User: Here are the two sequences I'm working from.
Target, SEC-C domain protein from Peptostreptococcus (possibly one domain of it): MLFQEWKNISENQASEEAEVKFWEEFLRAETYIYNDILNNKTQLVAGKVSDLAEKYNTSPEYFMGFLDGINESIEMTQDLEKIELDTQINIKIDWEKLYYNMVNVEAHWLYGLKGWEDILTEKVRKQIKKDHNRSKMVIKDDKVGRNDLCPCGSGKKYKKCCGK
Starting binder, a nanobody: QVQLVESGGGSVQAGGSLRLSCAASGVTPSWGTMGWFRQAPGKQREFVAAINLILGETYYADSVKGRFTITRDNAKNTMYLQMDSLKPEDTAVYYCNALKPESATRAENYWGQGTQVTVSS

Co-folded model of the target and the binder:
Amino acid sequence: MLFQEWKNISENQASEEAEVKFWEEFLRAETYIYNDILNNKTQLVAGKVSDLAEKYNTSPEYFMGFLDGINESIEMTQDLEKIELDTQINIKIDWEKLYYNMVNVEAHWLYGLKGWEDILTEKVRKQIKKDHNRSKMVIKDDKVGRNDLCPCGSGKKYKKCCGK
Amino acid sequence: QVQLVESGGGSVQAGGSLRLSCAASGVTPSWGTMGWFRQAPGKQREFVAAINLILGETYYADSVKGRFTITRDNAKNTMYLQMDSLKPEDTAVYYCNALKPESATRAENYWGQGTQVTVSS
């Protein structure tokens, strides 16, 4: 129910103008949540959905959007379709995976947050960015090496993915 | 159909300026991000600058901060990279990039053909 409401909002805006306004509002709300989490090193996000949405000064639907975005960066993936307003959630963030995923979709406004500086070392952050940039280099040239990262973004070597 | 066409590359002396343009067709604000990457001979492609098409926020690699400025002209659907105080280290092929979201965790990259920038000492 709540996840379906989030999907309907994110996928069914009435016009291009409404879509831009929606994404601006959601991206700002999402950034507030991540900035708070990173600054407080809140690795364990726990509480009732309604309480957490109120804590972060956002709607339950936008909080569900946050959960959707982080779901592949937590230790135990949640079944988003079973989450409702009164559901008690307890998620543990994998900091390195979260950073990797933010870089991989080029979410500069998230992985550029200053709170990262006290969570992951500069060496780790630079290595993740380097690995991402390398994968883009391979896509540029149609002569992809067999052991190179696949240009599809799977994280697999080319010979194990698009190079069959 | 997405097309990204760079222009404005060339040769310049160290300390000089160039302005790159990326004419984009088929790219809308809901795409999220456009940006510039560069690749020098024998090196990995590296991030230069990006602009969030929704939020309007800009981001720069440390090596170009304070010298380069990314902007977008919404009316012309064109992105610019103003490059000031150029150094020989900035010599590279510069690529325009647009990121098309496919899901919350996956996106497709689109690239222009590249434009050469050469900075002589």
Where does the binder sit, and what holds it there?

Reply: Both the structures and the binding outcomes discussed here are computed, not measured. Residue numbers simply count along each chain.

The modelled site is mostly helical. One patch is greasy and aromatic: target V20, W23, L27, V105, H108 and W109. Around it lie acidic residues, including E19, E24, E30, D68, E72 and E106, and a basic stretch near K136.

In the starting binder, CDR1 places P29 and S30 against target V20 and E19. In CDR2, I54 and L55 reach the greasy helices, while A50, N52 and Y59 cover H108 and W109. CDR3 contributes L99, against V105 and E106, and N109, which hydrogen-bonds to K136. Framework residues F37, R45, F47 and W111 add further contacts, with R45 and W111 both at K136.

User: The first candidate carries two mutations, L55->T in CDR2 and N109->V in CDR3. What do they put at stake?

Reply: L55 packs on target R28 and W109, and N109 hydrogen-bonds to K136. The pair is predicted to be harmful, so the parent sequence stays as it is. Neither new side chain gets a reliable placement in the model. Threonine offers less greasy surface than leucine, and valine's side chain can't hydrogen-bond, so either change could contribute; this candidate can't separate them.

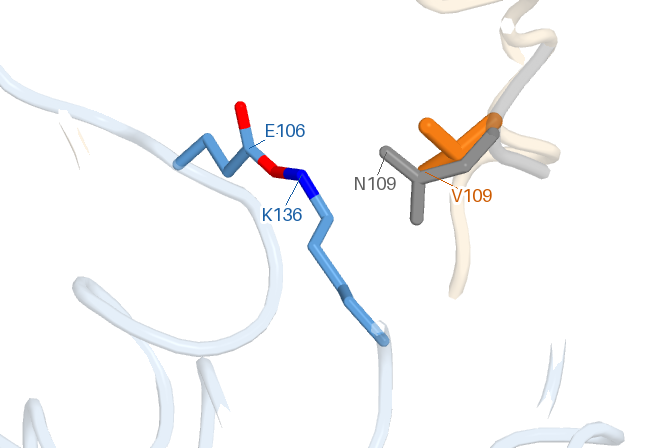
Close-up of N109V, with the variant laid onto the earlier design's pose: old side chain gray, new one orange, target residues E106 and K136 blue. In every panel, a dashed line is a polar contact in that particular model; the text goes by what most predictions agree on, which may be fewer bonds.

User: Next, L55->T again, this time with T33->V in CDR1. What does T33 do in the parent?

Reply: Very little: it only grazes target E106, H108 and W109. L55 still has its packing on R28 and W109. This candidate also ranks lower than the parent sequence, which is kept. Again the model can't place either new residue with confidence. L55->T is common to both candidates so far, which makes it a suspect, but it has not yet been tested alone.

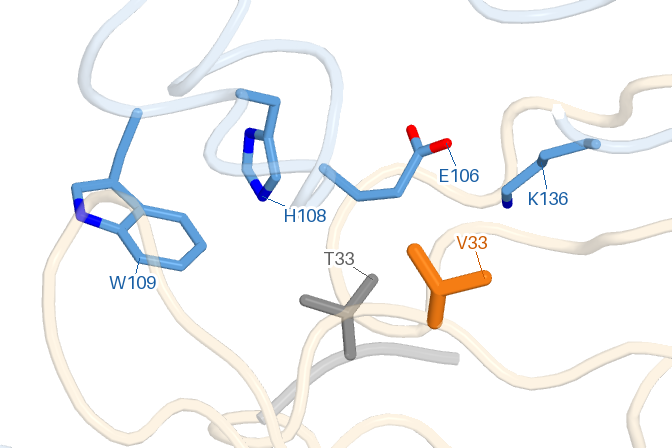
Close-up of T33V with target residues E106, H108, W109 and K136.

User: Now a single mutation in CDR3, L99->K. The leucine packs on target V105 and E106. Does a positive charge suit that spot?

Reply: It is predicted to be roughly neutral, and the parent sequence is retained. K99 keeps the packing on V105 and E106, but it brings a positive charge close to target K136. Binder R45 loses its hydrogen bond to K136's backbone and its packing there, while Q44 picks up M137. A plausible reading is that the nearby acid E106 offsets some of the repulsion from K136.

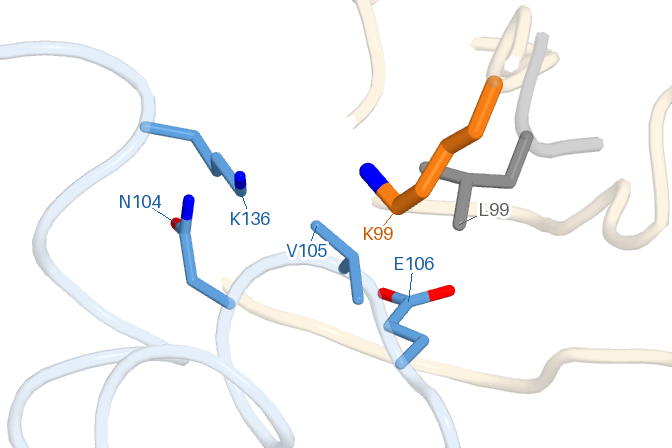
Close-up of L99K with target residues N104, V105, E106 and K136.

User: Back to CDR2 with L55->P, on its own this time. What happens when only that leucine changes?

Reply: The packing on target R28 and W109 is what is at risk. Computed binding goes down, and the parent sequence remains L55. The proline has no dependable position in the model. This isolates the position: changing L55 alone is enough to cost predicted affinity. Proline is smaller and more rigid than leucine, so it probably fills this spot less well.

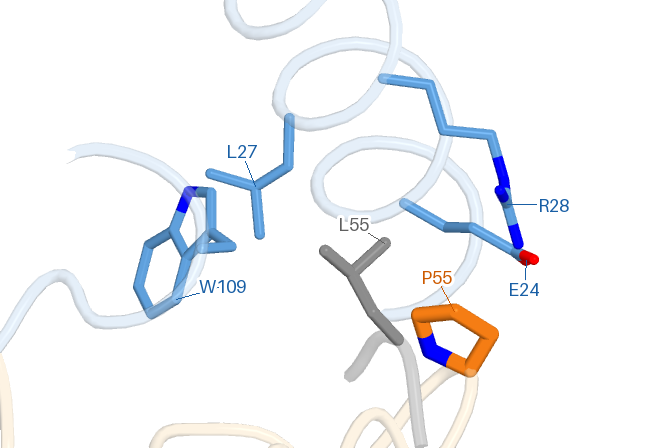
Close-up of L55P, with the variant laid onto the earlier design's pose and target residues E24, L27, R28 and W109.

User: T105->A trims a CDR3 side chain that only grazes target G69, E72 and V105. Does losing the hydroxyl matter?

Reply: This mutation is predicted to be very helpful, and A105 enters the parent sequence. A105 now packs on target E72 and N101, and its backbone hydrogen-bonds to N104. Nearby, N97 gains a hydrogen bond to K136 and S103 gains one to E72. The smaller side chain may let CDR3 sit closer to the target, though that is an inference from the added contacts.

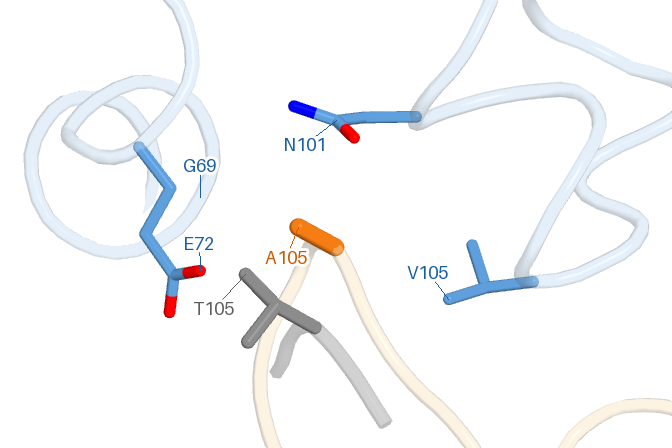
Close-up of T105A with target residues G69, E72, N101 and V105.

User: With A105 in place, N109->L is tried alone. N109 still hydrogen-bonds to target K136. Can a greasy residue replace it?

Reply: Predicted affinity decreases, so N109 stays in the parent sequence. L109 does pack on K136, but its side chain can't hydrogen-bond. Other contacts change too: N97 switches its hydrogen bond from K136 to E106, S103 loses E72, and the backbone bond from A105 to N104 disappears. The likely reason is that packing alone doesn't repay the lost polar contacts.

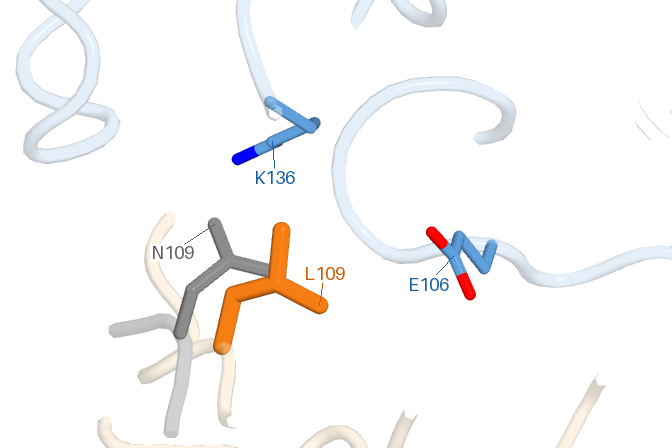
Close-up of N109L with target residues E106 and K136.

User: The next candidate changes two CDR2 residues that both pack on target H108: A50->L and Y59->N. One side chain grows and the other shrinks. How does that balance?

Reply: The candidate ranks far worse, and the parent sequence keeps A50 and Y59. The model can't position either replacement firmly. Leucine may be too bulky where alanine fits, and asparagine lacks the aromatic ring that tyrosine offers to H108. Because the mutations arrive together, the loss can't be assigned to one of them.

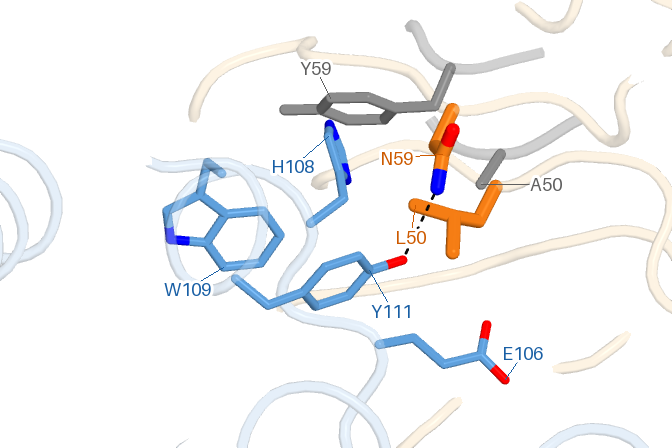
Close-up of Y59N and A50L with target residues E106, H108, W109 and Y111.

User: What about L55->F? It stays greasy but is larger. In the current parent, L55 packs on target E24 and L27.

Reply: Computed binding falls sharply, so the leucine is kept. F55 has no settled position in the model. Since phenylalanine is also hydrophobic, greasiness alone seems not to be enough here; its larger ring probably doesn't fit the space that leucine uses.

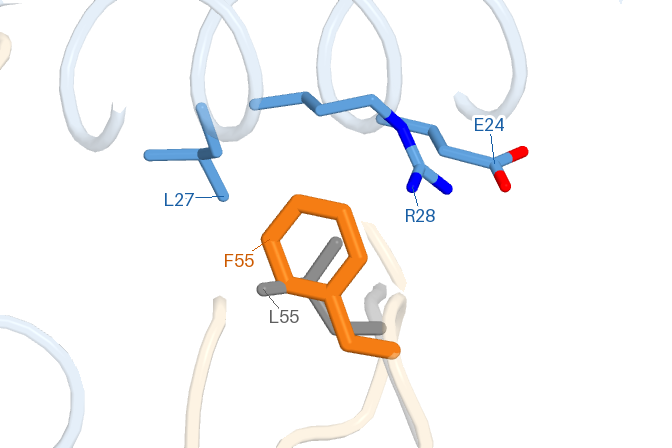
Close-up of L55F with target residues E24, L27 and R28.

User: A105->S puts a hydroxyl back at position 105. The alanine packs on target E72 and N101, with its backbone bonded to N104. Does serine add anything?

Reply: On balance it is predicted to be harmless but no improvement, so A105 remains in the parent sequence. S105 keeps all of those contacts and adds a hydrogen bond to E72. At the same time, S103 loses its own hydrogen bond to E72. One polar contact seems to be traded for another, which would fit the level result.

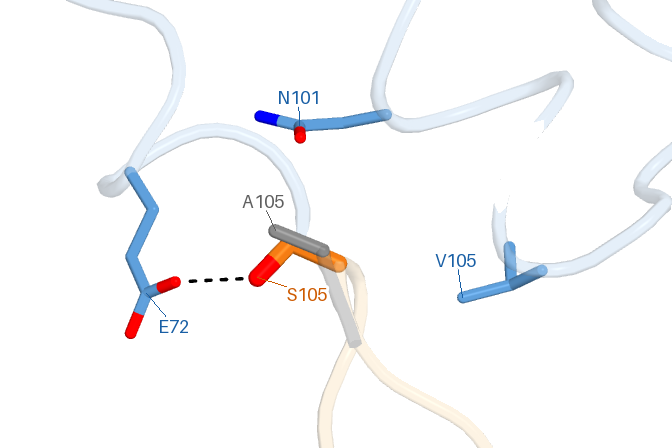
Close-up of A105S with target residues E72, N101 and V105.

User: Two mutations again: L55->G in CDR2 and R106->Y in CDR3. What do those residues touch?

Reply: L55 packs on target E24 and L27, while R106 only brushes E72, N104 and V105. The pair is predicted to be strongly harmful, and the parent sequence is unchanged. Neither new residue is placed with any certainty. Glycine has no side chain to replace leucine's packing, and tyrosine lacks arginine's positive charge near E72. Their separate shares of the loss remain unknown.

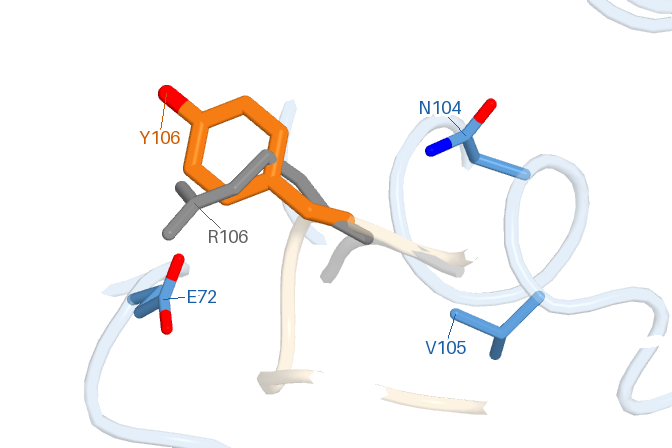
Close-up of R106Y, with the variant laid onto the earlier design's pose and target residues E72, N104 and V105.

User: The next pair is T28->R in CDR1 and L99->I in CDR3. T28 lightly touches target E19, and L99 packs on V105 and E106. What comes of it?

Reply: The candidate ranks higher, so both mutations join the parent sequence. Binder R28 forms a salt bridge with target E19, a sensible match of opposite charges. I99 keeps its packing on E106 but no longer shows the contact with V105. The new salt bridge is the more obvious gain, yet neither mutation is tested alone, so the credit stays shared.

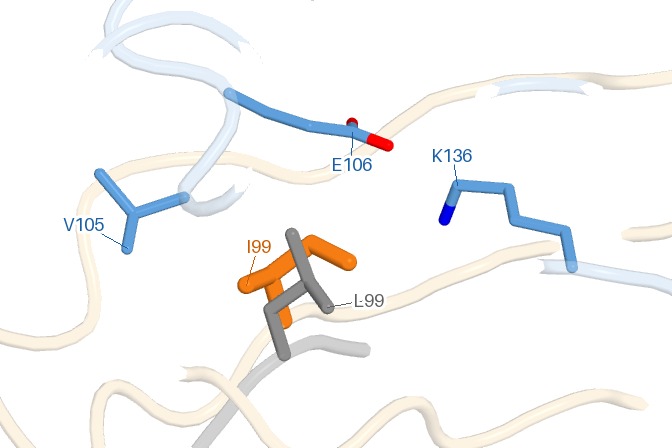
Close-up of L99I with target residues V105, E106 and K136.

User: P101->Y replaces a CDR3 proline that has no lasting contact with the target. Can a large aromatic residue find a place there?

Reply: Yes, in the model: the mutation is predicted to be helpful, and Y101 is carried forward. It packs on target W23, L27, V105 and W109, and hydrogen-bonds to E30. S30, F37 and A104 gain packing on V20, E106 and Y34 respectively, while T33, I54 and L55 each lose a contact. Tyrosine plausibly suits this spot because it brings both an aromatic ring and a polar hydroxyl.

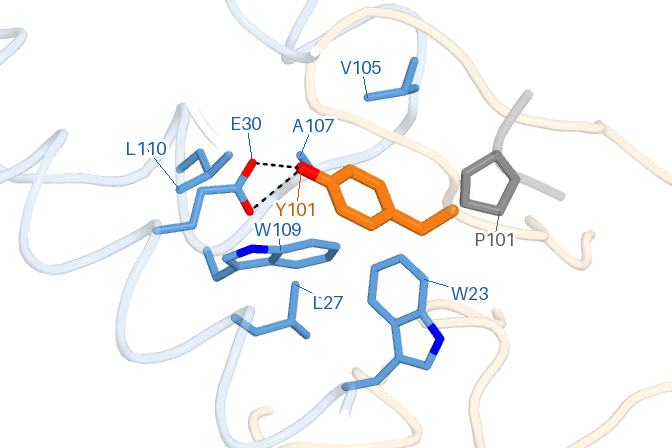
Close-up of P101Y, with the old binder laid onto the new pose and target residues W23, L27, E30, V105, A107, W109 and L110.

User: G32->S adds a small polar side chain in CDR1, where the glycine makes no stable target contact. Is there room for it?

Reply: Apparently, though the candidate ranks about level with the parent sequence, which keeps G32. S32 packs on target W109, and Q39 gains V138. Against that, S30 loses its packing on W23 and T33 loses its hydrogen bond to the backbone of E106. The gains and losses may roughly cancel.

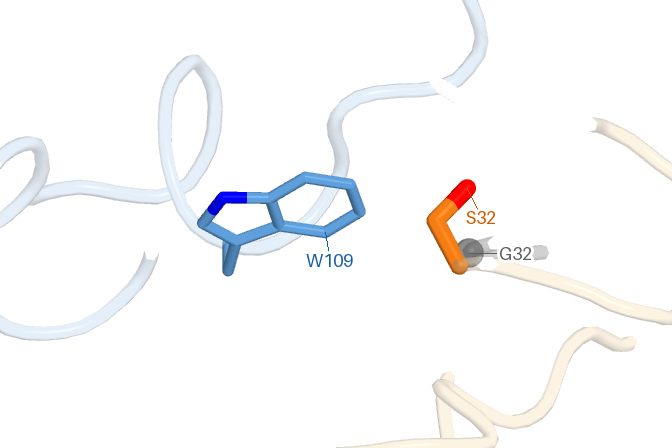
Close-up of G32S with target residue W109.

User: Now S30->L, also in CDR1. S30 hydrogen-bonds to target E19 and packs on E19, V20 and W23. With greasy residues so near, how does leucine do?

Reply: It ranks lower, and S30 stays. L30 packs on target E16 and V20, but the hydrogen bond to E19 and the packing on W23 are gone. T33 also loses its bond to the backbone of E106, despite new contacts from Q44 to K130 and from R45's backbone to N133. The likely cost is replacing a polar side chain with a greasy one beside an acid.

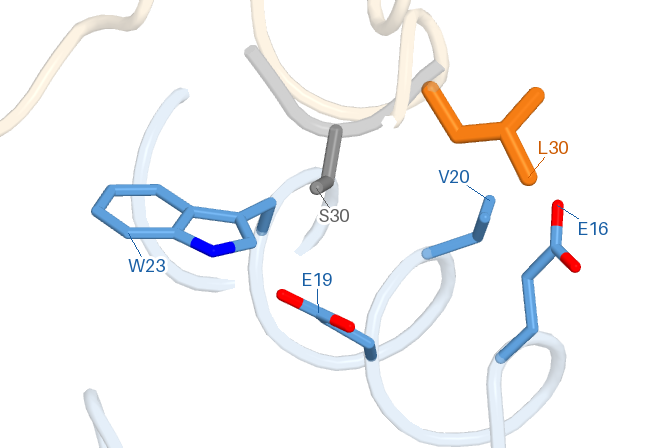
Close-up of S30L with target residues E16, E19, V20 and W23.

User: Another double: T33->G and A105->R. T33 hydrogen-bonds to the backbone of target E106, and A105 packs on E72 and N101. There is plenty of acid near 105, so what does arginine do?

Reply: It finds the acids, yet computed binding drops heavily and the parent sequence holds. R105 forms salt bridges with target D68 and E72, hydrogen-bonds to D68's backbone and packs on G69. L55 also gains W109. G33, however, makes no steady contact, so T33's hydrogen bond is lost. That may contribute, but the contacts don't fully explain so large a fall, and the two mutations can't be separated.

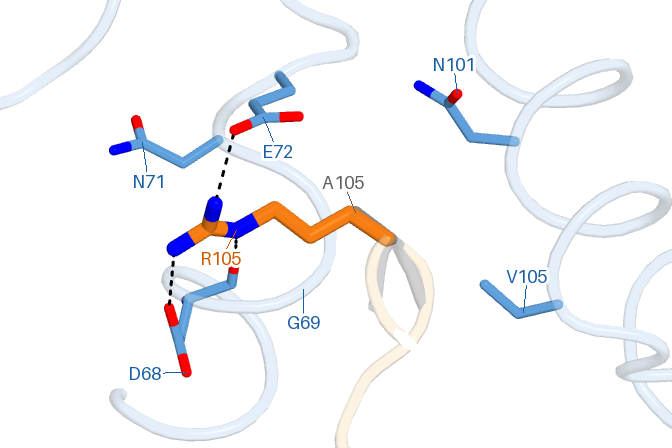
Close-up of A105R with target residues D68, G69, N71, E72, N101 and V105.

User: And S103->R with R106->K? S103 only skims target D68, G69 and V105, while R106 now holds salt bridges with D68 and E72. Both new residues are positively charged.

Reply: This candidate ranks far worse, leaving the parent sequence as it was. R103 makes salt bridges with target E30 and D68 and hydrogen-bonds to G65's backbone. K106, though, gives up both of R106's salt bridges and merely grazes V105. Y101 loses W23, S30 loses V20 and L55 loses target R28. The new charge contacts may come at the expense of established ones, but the pair doesn't show which mutation matters more.

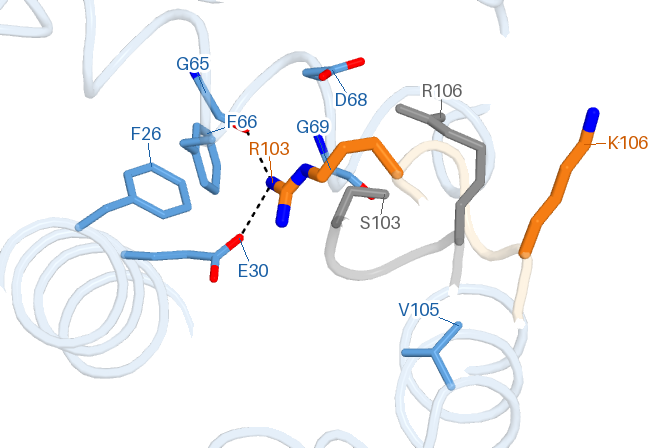
Close-up of S103R and R106K with target residues F26, E30, G65, F66, D68, G69 and V105.

User: Which sequence stands as the overall best, then?

Reply: The one carrying T28->R, L99->I, P101->Y and T105->A. It ranks far better than the starting binder, and its interface is modelled with confidence.
Final binder: QVQLVESGGGSVQAGGSLRLSCAASGVRPSWGTMGWFRQAPGKQREFVAAINLILGETYYADSVKGRFTITRDNAKNTMYLQMDSLKPEDTAVYYCNAIKYESAARAENYWGQGTQVTVSS

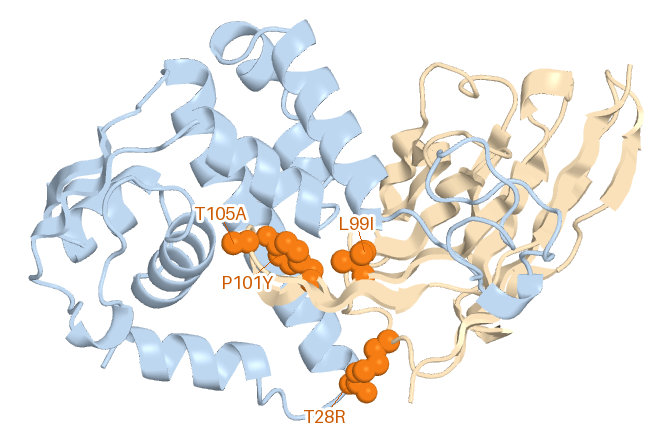
The whole final complex, target pale blue and binder pale orange, with the side chains that differ from the start as orange spheres.

User: What does this target want from a binder?

Reply: The predictions favor a greasy, aromatic core with matched polar contacts around it.

In CDR2, keep leucine at 55: proline and phenylalanine each lower the ranking alone, and threonine and glycine do so in pairs. Small A50 and aromatic Y59 look worth keeping against target H108, though they are only tested together.

In CDR3, Y101 suits the patch around W23 and W109, with E30 in reach. Position 105 favors something small: alanine beats threonine and serine matches alanine, while arginine fails only in a pair. N109 should stay polar beside K136. R106 pairs well with D68 and E72 in the model, but its replacements are never tested alone. Position 99 tolerates leucine or lysine, and isoleucine is part of a favorable pair.

In CDR1, S30 should stay small and polar near E19. R28 offers E19 a matching charge, though its benefit is not isolated. T33's hydrogen bond to E106 seems worth preserving, with the same doubt.

Avoid swapping polar contacts for grease at the acidic and basic edges, and don't assume that extra salt bridges mean stronger predicted binding: two candidates gain them and still rank far lower.